The target is a bacterial DUF4258 domain-containing protein.

Target sequence: MKITFSRHAKRRGKLYKISEEAVKNILERKNLSQGNHEIIEDIEGFKYPLKIVISVEKDIITVITNYPLKKGRKK

Starting binder: DRILREILDAAEYGETPAIRYIALSGRTRTVYVSYDPKENLLDFVFKRHTYSFDFRRASEAAERRVLRRVRRRYPGAAALVRRIIRLIEAAQ

Folding the sequences together gives this model.
Amino acid sequence: MKITFSRHAKRRGKLYKISEEAVKNILERKNLSQGNHEIIEDIEGFKYPLKIVISVEKDIITVITNYPLKKGRKK
Amino acid sequence: DRILREILDAAEYGETPAIRYIALSGRTRTVYVSYDPKENLLDFVFKRHTYSFDFRRASEAAERRVLRRVRRRYPGAAALVRRIIRLIEAAQ
Repeated sequence: MKITFSRHAKRRGKLYKISEEAVKNILERKNLSQGNHEIIEDIEGFKYPLKIVISVEKDIITVITNYPLKKGRKK
Repeated sequence: DRILREILDAAEYGETPAIRYIALSGRTRTVYVSYDPKENLLDFVFKRHTYSFDFRRASEAAERRVLRRVRRRYPGAAALVRRIIRLIEAAQ
């Protein structure tokens, strides 16, 4: 599986200081079917869980966007 | 407008809503739409390509240019992209 990041996701990663390596590690541990997925995961050093939006097409995973989930979540 | 409200509400939290459109094949497809009000920048995120419209440097030529690029790869999405650009422009 090859993991790529959209230009938008790269900009978001820079903005929120989201490690591409951390995202890749999360995705490599998952058994992902073809199509689109939204994954919510805690990442070390982040106050909020991270939402990771991906598309799986053949052997390529594209990270479409990712961002912290701040919208009124209780924890 | 529901689409505009969804995009602007999501922008408040830095979120990227999924917006549906009908591809030329008749299949329902998704584009992820992100608006950054701080930079006044609109992204349309498809599986392999991201298209951006910068309202700080908006013009009819800039709109035509982005629509031409979208039409080349995602022709069924072009009307939706134009509609969203126009809705946000009107809300400026």

Every structure and binding effect here is computed, and however plausible, none has been measured.

Give a verdict on T16A/R48P: tighter, looser, or same binding?

Result: Predicted much looser, so the starting binder remains the template, the best design so far. In the binder's loops, Thr16 hydrogen-bonds to target Arg12 and Thr65, and Arg48 forms a salt bridge with target Glu57. Alanine and proline side chains can do neither job, which may be why the variant finds no reliable placement.

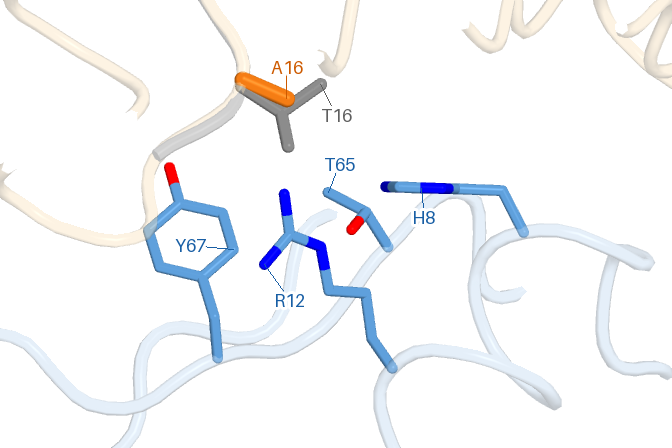
T16A near target His8, Arg12, Thr65 and Tyr67, with the old side chain gray, the new one orange and target residues blue. Here and below, any dashes link polar atoms that lie close in one sampled model; the text counts only contacts that most of the models share.

D9E/Y74F: keep or toss, binding-wise?

Result: Keep; predicted binding improves, and this becomes the template. Neither original residue steadily touches the target, nor does Phe74, while the longer Glu9 in the binder's first helix just grazes target Arg73. Binder Leu41, Asp43 and Lys47 gain contact with target Arg11, His8 and Glu57, respectively, but the link to either change is unclear.

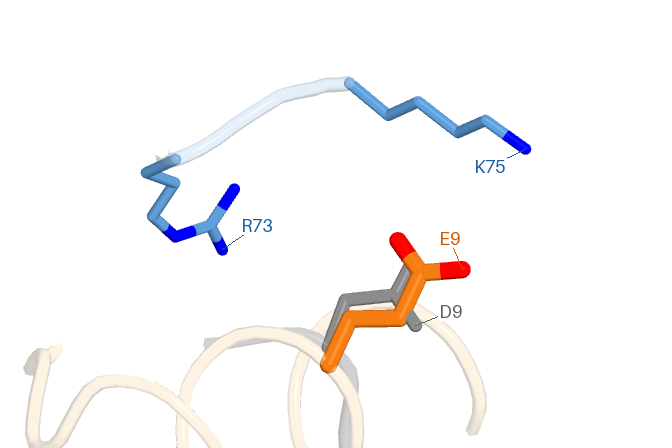
D9E with target Arg73 and Lys75.

What's the likely effect of E15R/V45Y?

Result: Likely a large loss in binding, with no dependable docked structure. Binder Glu15 lies against target Tyr67 and pairs with target Arg73, so arginine would replace attraction with repulsion. On the binder's third strand, Val45 nestles against target His8 and Ile64, where tyrosine may be too bulky.

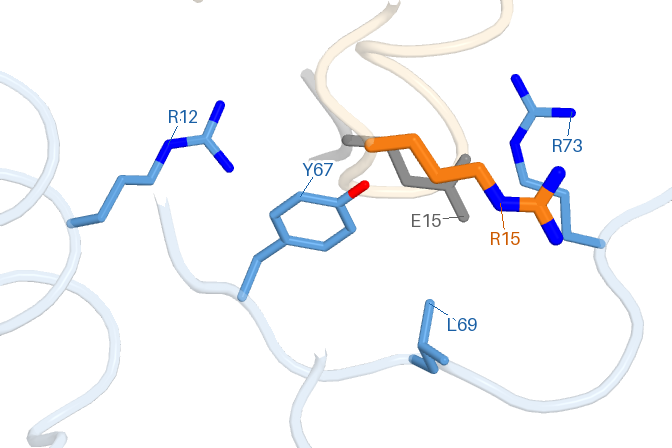
E15R laid onto the template's pose, near target Arg12, Tyr67, Leu69 and Arg73.

Does S34H/T50Q make binding tighter, looser, or the same?

Result: Much looser, by prediction. Binder Ser34 hydrogen-bonds to target Arg12, while binder Thr50 rests against target Arg7 and His8 and makes hydrogen bonds involving the backbone there. Both strand positions receive larger side chains, so crowding could explain why the complex no longer models convincingly.

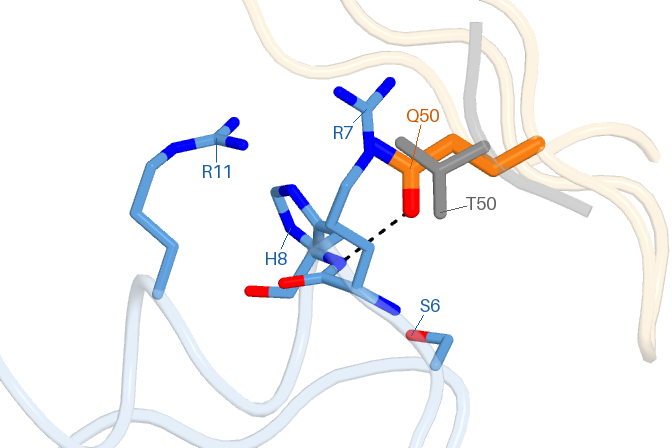
T50Q beside target Ser6, Arg7, His8 and Arg11.

Keep or toss E15K/D43S?

Result: Toss; predicted binding worsens sharply, and the binder's position becomes uncertain. Lysine reverses the charge that paired binder Glu15 with target Arg73. On the binder's third strand, Asp43 hydrogen-bonds to target His8 and pairs with target Arg11, a salt bridge serine cannot make. Both changes remove acids facing basic residues, and either could be responsible.

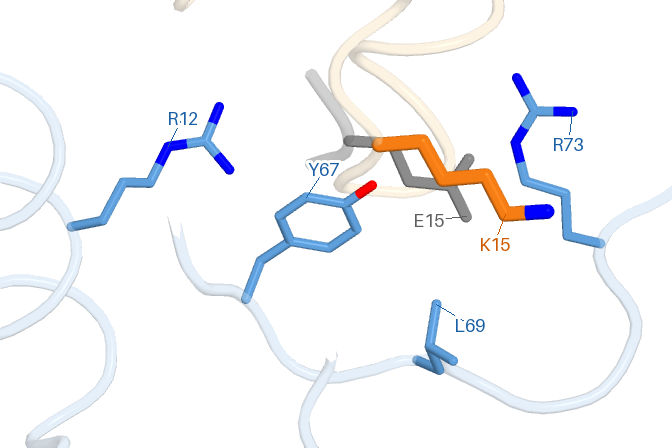
E15K laid onto the template's pose, near target Arg12, Tyr67, Leu69 and Arg73.

What's the likely effect of A10D/G14M?

Result: Likely a loss in binding. Binder Met14 keeps glycine's backbone hydrogen bond to target Arg12, adds one to target Tyr16, and leans on target Leu15 and Tyr16. However, binder Asp10 loses alanine's faint contact with target Arg73, and binder Leu41, Asp43 and Thr50 lose contact around target His8 and Arg11. Gains in one spot may come at the expense of fit elsewhere.

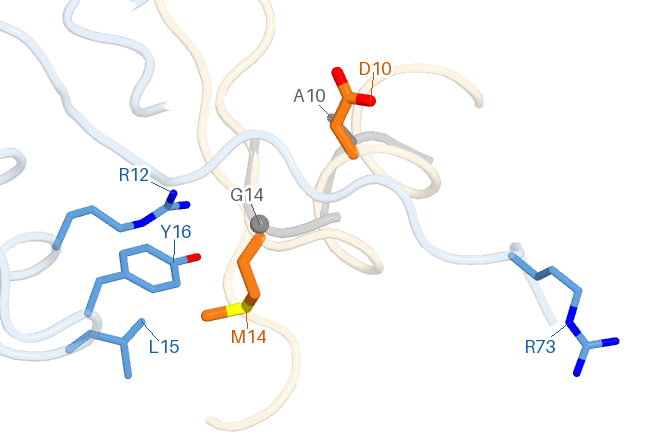
G14M and A10D with target Arg12, Leu15, Tyr16 and Arg73.

Your verdict on E15Q/E89R: tighter, looser, or the same?

Result: Predicted much tighter, and both changes enter the template. Binder Gln15 gives up glutamate's salt bridge but stays against target Tyr67 and Arg73, hydrogen-bonding to Arg73 and to the target backbone at Pro68 and Arg73. Its amide can donate hydrogen bonds, unlike a charged carboxylate, which plausibly helps.

Binder Glu6 now pairs with target Arg73, while binder Ser34 loses its bond to target Arg12. Binder position 89 has no steady target contact before or after, though its contribution cannot be excluded.

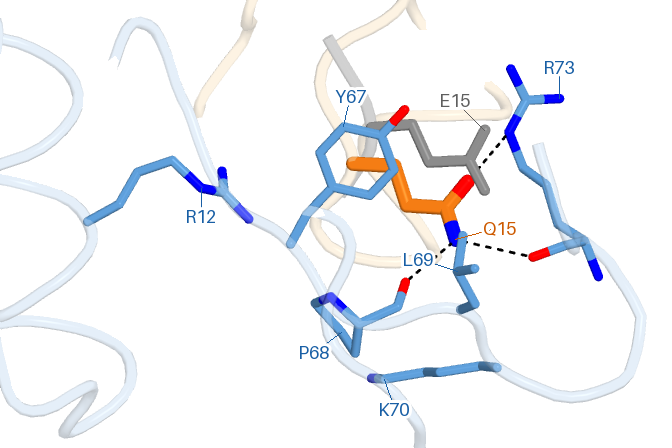
E15Q among target Arg12, Tyr67, Pro68, Leu69, Lys70 and Arg73.

Y13H/T16D: keep or toss?

Result: Toss; predicted binding falls steeply, with no trustworthy placement. Tyr13, in the binder's first helix, lies along target Lys70, Gly72 and Arg73, and histidine offers a smaller ring. Binder Thr16 hydrogen-bonds to target Thr65 and touches target Tyr67, a snug spot that may not suit aspartate's charge.

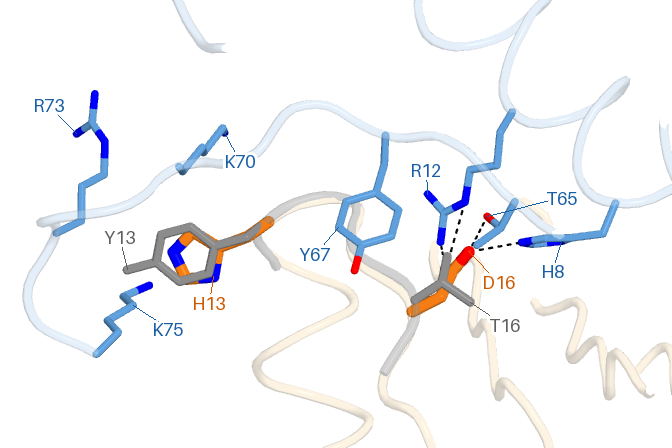
T16D and Y13H with target His8, Arg12, Thr65, Tyr67, Lys70, Arg73 and Lys75.

What is Y13K/T50S likely to do?

Result: Likely a large loss in binding. Lysine replaces the ring of binder Tyr13 with a positive charge beside target Lys70 and Arg73. Serine keeps the hydroxyl of binder Thr50 but drops a methyl group near target Arg7 and His8. No convincing complex emerges, so these explanations remain tentative.

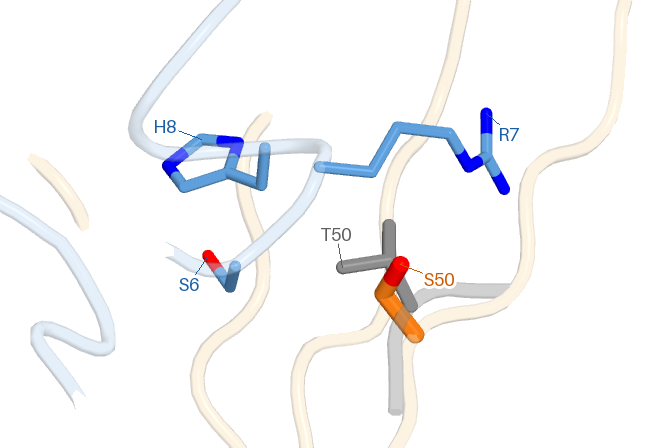
T50S laid onto the template's pose, beside target Ser6, Arg7 and His8.

Give a verdict on G14D/A91L: tighter, looser, or the same?

Result: Predicted tighter, and this is the new template. In the binder's loop, Asp14 retains the backbone hydrogen bond to target Arg12. It also hydrogen-bonds to target Tyr16, touches that ring and target Pro68, and forms a salt bridge with target Lys70. A short acid appears to suit this basic corner. Binder position 91 makes no steady target contact either way, so Asp14 is the likelier contributor, though it is not tested alone.

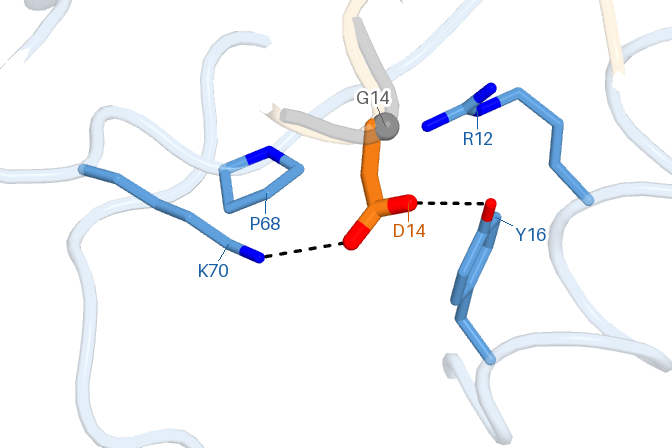
G14D with target Arg12, Tyr16, Pro68 and Lys70.

Keep or toss Y13N/R48Y?

Result: Toss; predicted binding is much worse. Binder Asn13 only brushes target Gly72, where tyrosine spanned Lys70, Gly72 and Arg73. Binder Tyr48 touches target Thr62 but forfeits arginine's salt bridge to target Glu57. Binder Gln15 also loses its bonds to the target backbone, and binder Glu6 its salt bridge, suggesting a looser hold on the whole target loop.

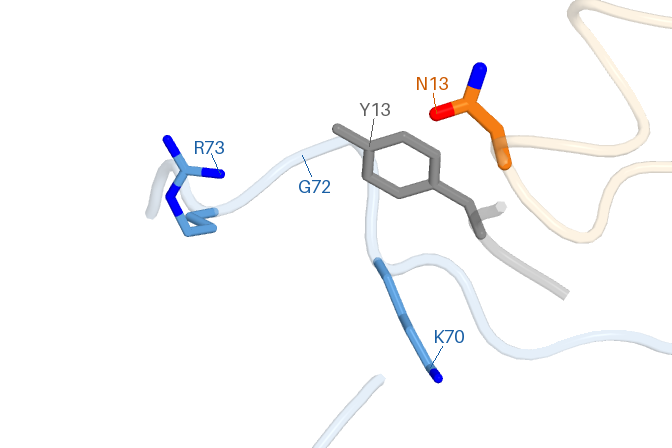
Y13N near target Lys70, Gly72 and Arg73.

What's the likely effect of E9D/T16I?

Result: Likely a large loss in binding. The shorter binder Asp9 no longer reaches target Arg73. Binder Ile16 still touches target Thr65 but lacks the hydroxyl to hydrogen-bond with it, and loses contact with target Tyr67. Binder Tyr32 and Ser34 gain hydrogen bonds to target Asn36 and His8, apparently too little to offset these losses and others along the target loop.

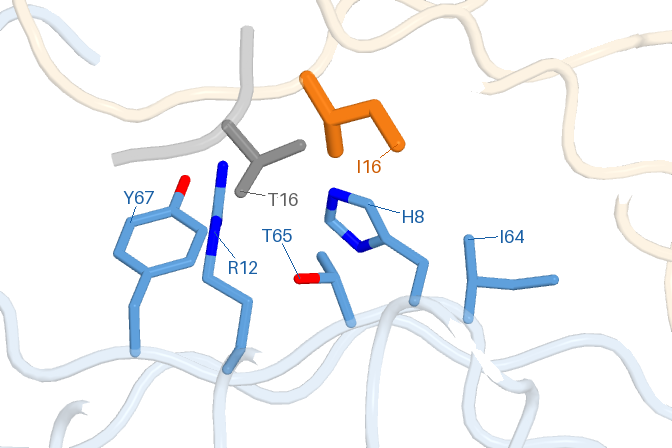
T16I with target His8, Arg12, Ile64, Thr65 and Tyr67.

Tighter, looser, or the same with V45I/K47L?

Result: Predicted much looser, with no reliable binding arrangement. Isoleucine adds a carbon where binder Val45 already meets target His8 and Ile64, possibly overfilling the space. Binder Lys47 lies against target Ser55 and pairs with target Glu57, a charge interaction that leucine cannot supply.

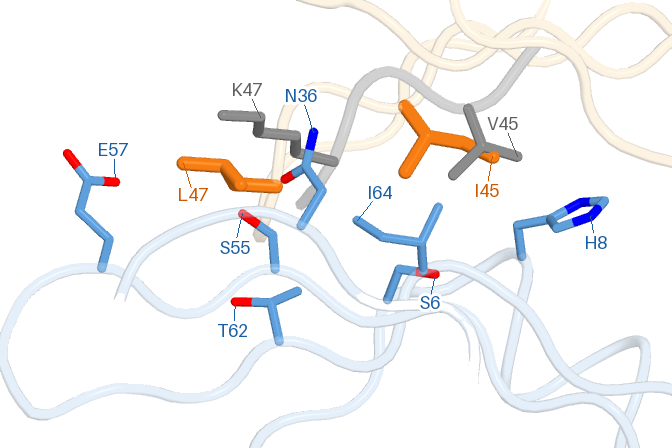
K47L and V45I with target Ser6, His8, Asn36, Ser55, Glu57, Thr62 and Ile64.

D14G/Q15E: keep or toss, binding-wise?

Result: Toss; predicted binding drops substantially. Binder Gly14 keeps only the backbone bond to target Arg12. Binder Glu15 regains its salt bridge with target Arg73 but loses glutamine's bonds to the target backbone. Because binder Arg89 and Leu91 are still present, this reversal supports the value of Asp14 and Gln15 as a pair.

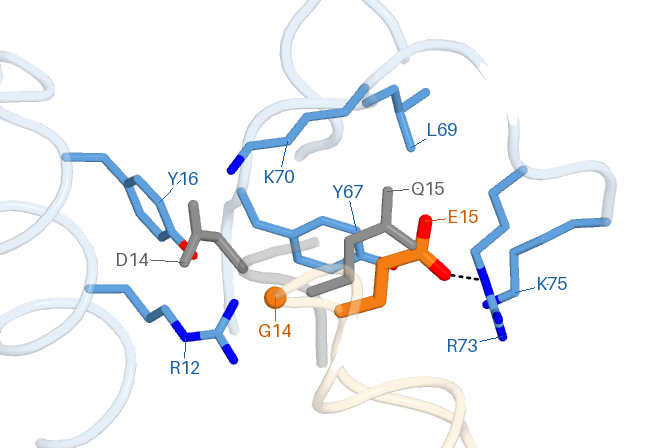
Q15E and D14G with target Arg12, Tyr16, Tyr67, Leu69, Lys70, Arg73 and Lys75.

What's the likely effect of D43E/T50Q?

Result: Likely a large loss in binding, and the model cannot settle on a complex. Glutamate preserves the charge of binder Asp43 but lengthens its reach toward target His8 and Arg11. Glutamine likewise extends binder Thr50 beside target Arg7 and His8. This stretch of target helix may favor shorter partners.

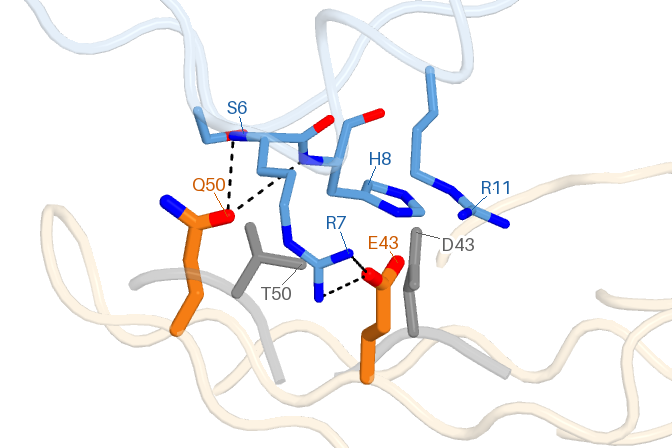
T50Q and D43E beside target Ser6, Arg7, His8 and Arg11.

Your verdict on Y13W/L41D: tighter, looser, or the same?

Result: Predicted much looser. Binder Trp13 still touches target Gly72 and Arg73 but not Lys70. Binder Asp41 trades leucine's close contact with target Arg11 for a salt bridge. Meanwhile, binder Glu6 and Asp14 lose their salt bridges to target Arg73 and Lys70, perhaps because the larger ring shifts the fit.

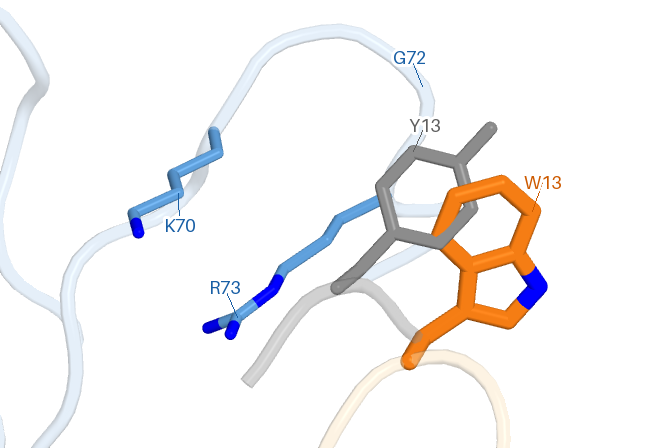
Y13W with target Lys70, Gly72 and Arg73.

Keep or toss D43E/V45L?

Result: Toss; predicted binding is far weaker. Binder Glu43 keeps the salt bridge to target Arg11 but loses aspartate's hydrogen bond and contact with target His8. Binder Leu45 touches target His8 and Ile64, as valine did. The longer side chains may nudge the binder over, since its Tyr13 leaves target Lys70 and Gly72 for Lys71.

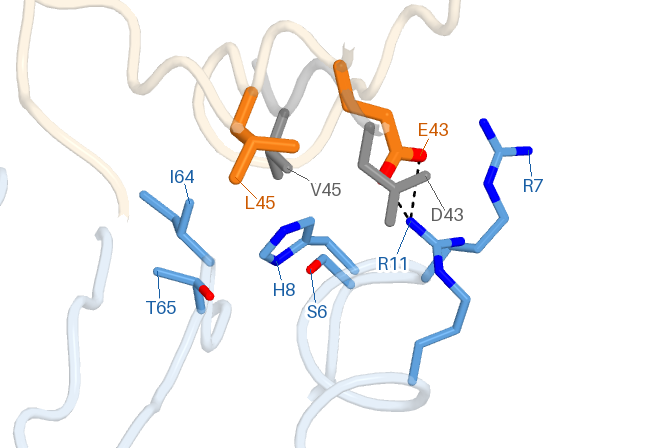
V45L and D43E with target Ser6, Arg7, His8, Arg11, Ile64 and Thr65.

The best design overall carries D9E/G14D/E15Q/Y74F/E89R/A91L. Its interface is modelled with confidence, and it is predicted to bind much better than the starting binder.

Final binder: DRILREILEAAEYDQTPAIRYIALSGRTRTVYVSYDPKENLLDFVFKRHTYSFDFRRASEAAERRVLRRVRRRFPGAAALVRRIIRLIRALQ

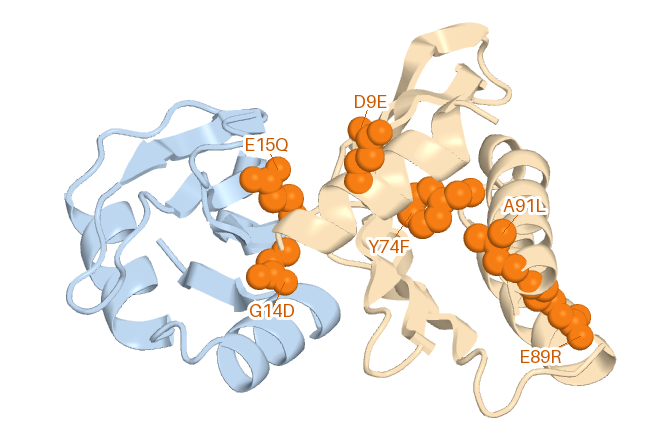
The final complex, with the target pale blue, the binder pale orange and side chains that differ from the start as orange spheres.

So what does this target want? Along its basic loop, the predictions favor binder Tyr13 for its flat ring, Asp14 as a short acid reaching target Tyr16 and Lys70, and Gln15 as an amide bonding to the target backbone. Binder Glu6 pairs with target Arg73, and binder Thr16 offers a hydroxyl to target Thr65.

Against the target's Arg7, His8 and Arg11, they favor compact binder residues: acidic Asp43, nonpolar Val45 and polar Thr50, supported by Leu41 and Ser52. Binder Tyr32 covers target Val53 and Ile64, while positive binder Lys47 and Arg48 meet target Glu57.

The predictions argue against positive charge at binder positions 13 and 15, extra bulk at 43, 45 and 50, and removing the charges that face target Glu57. Because every change comes paired with another, these preferences for individual positions remain inferences.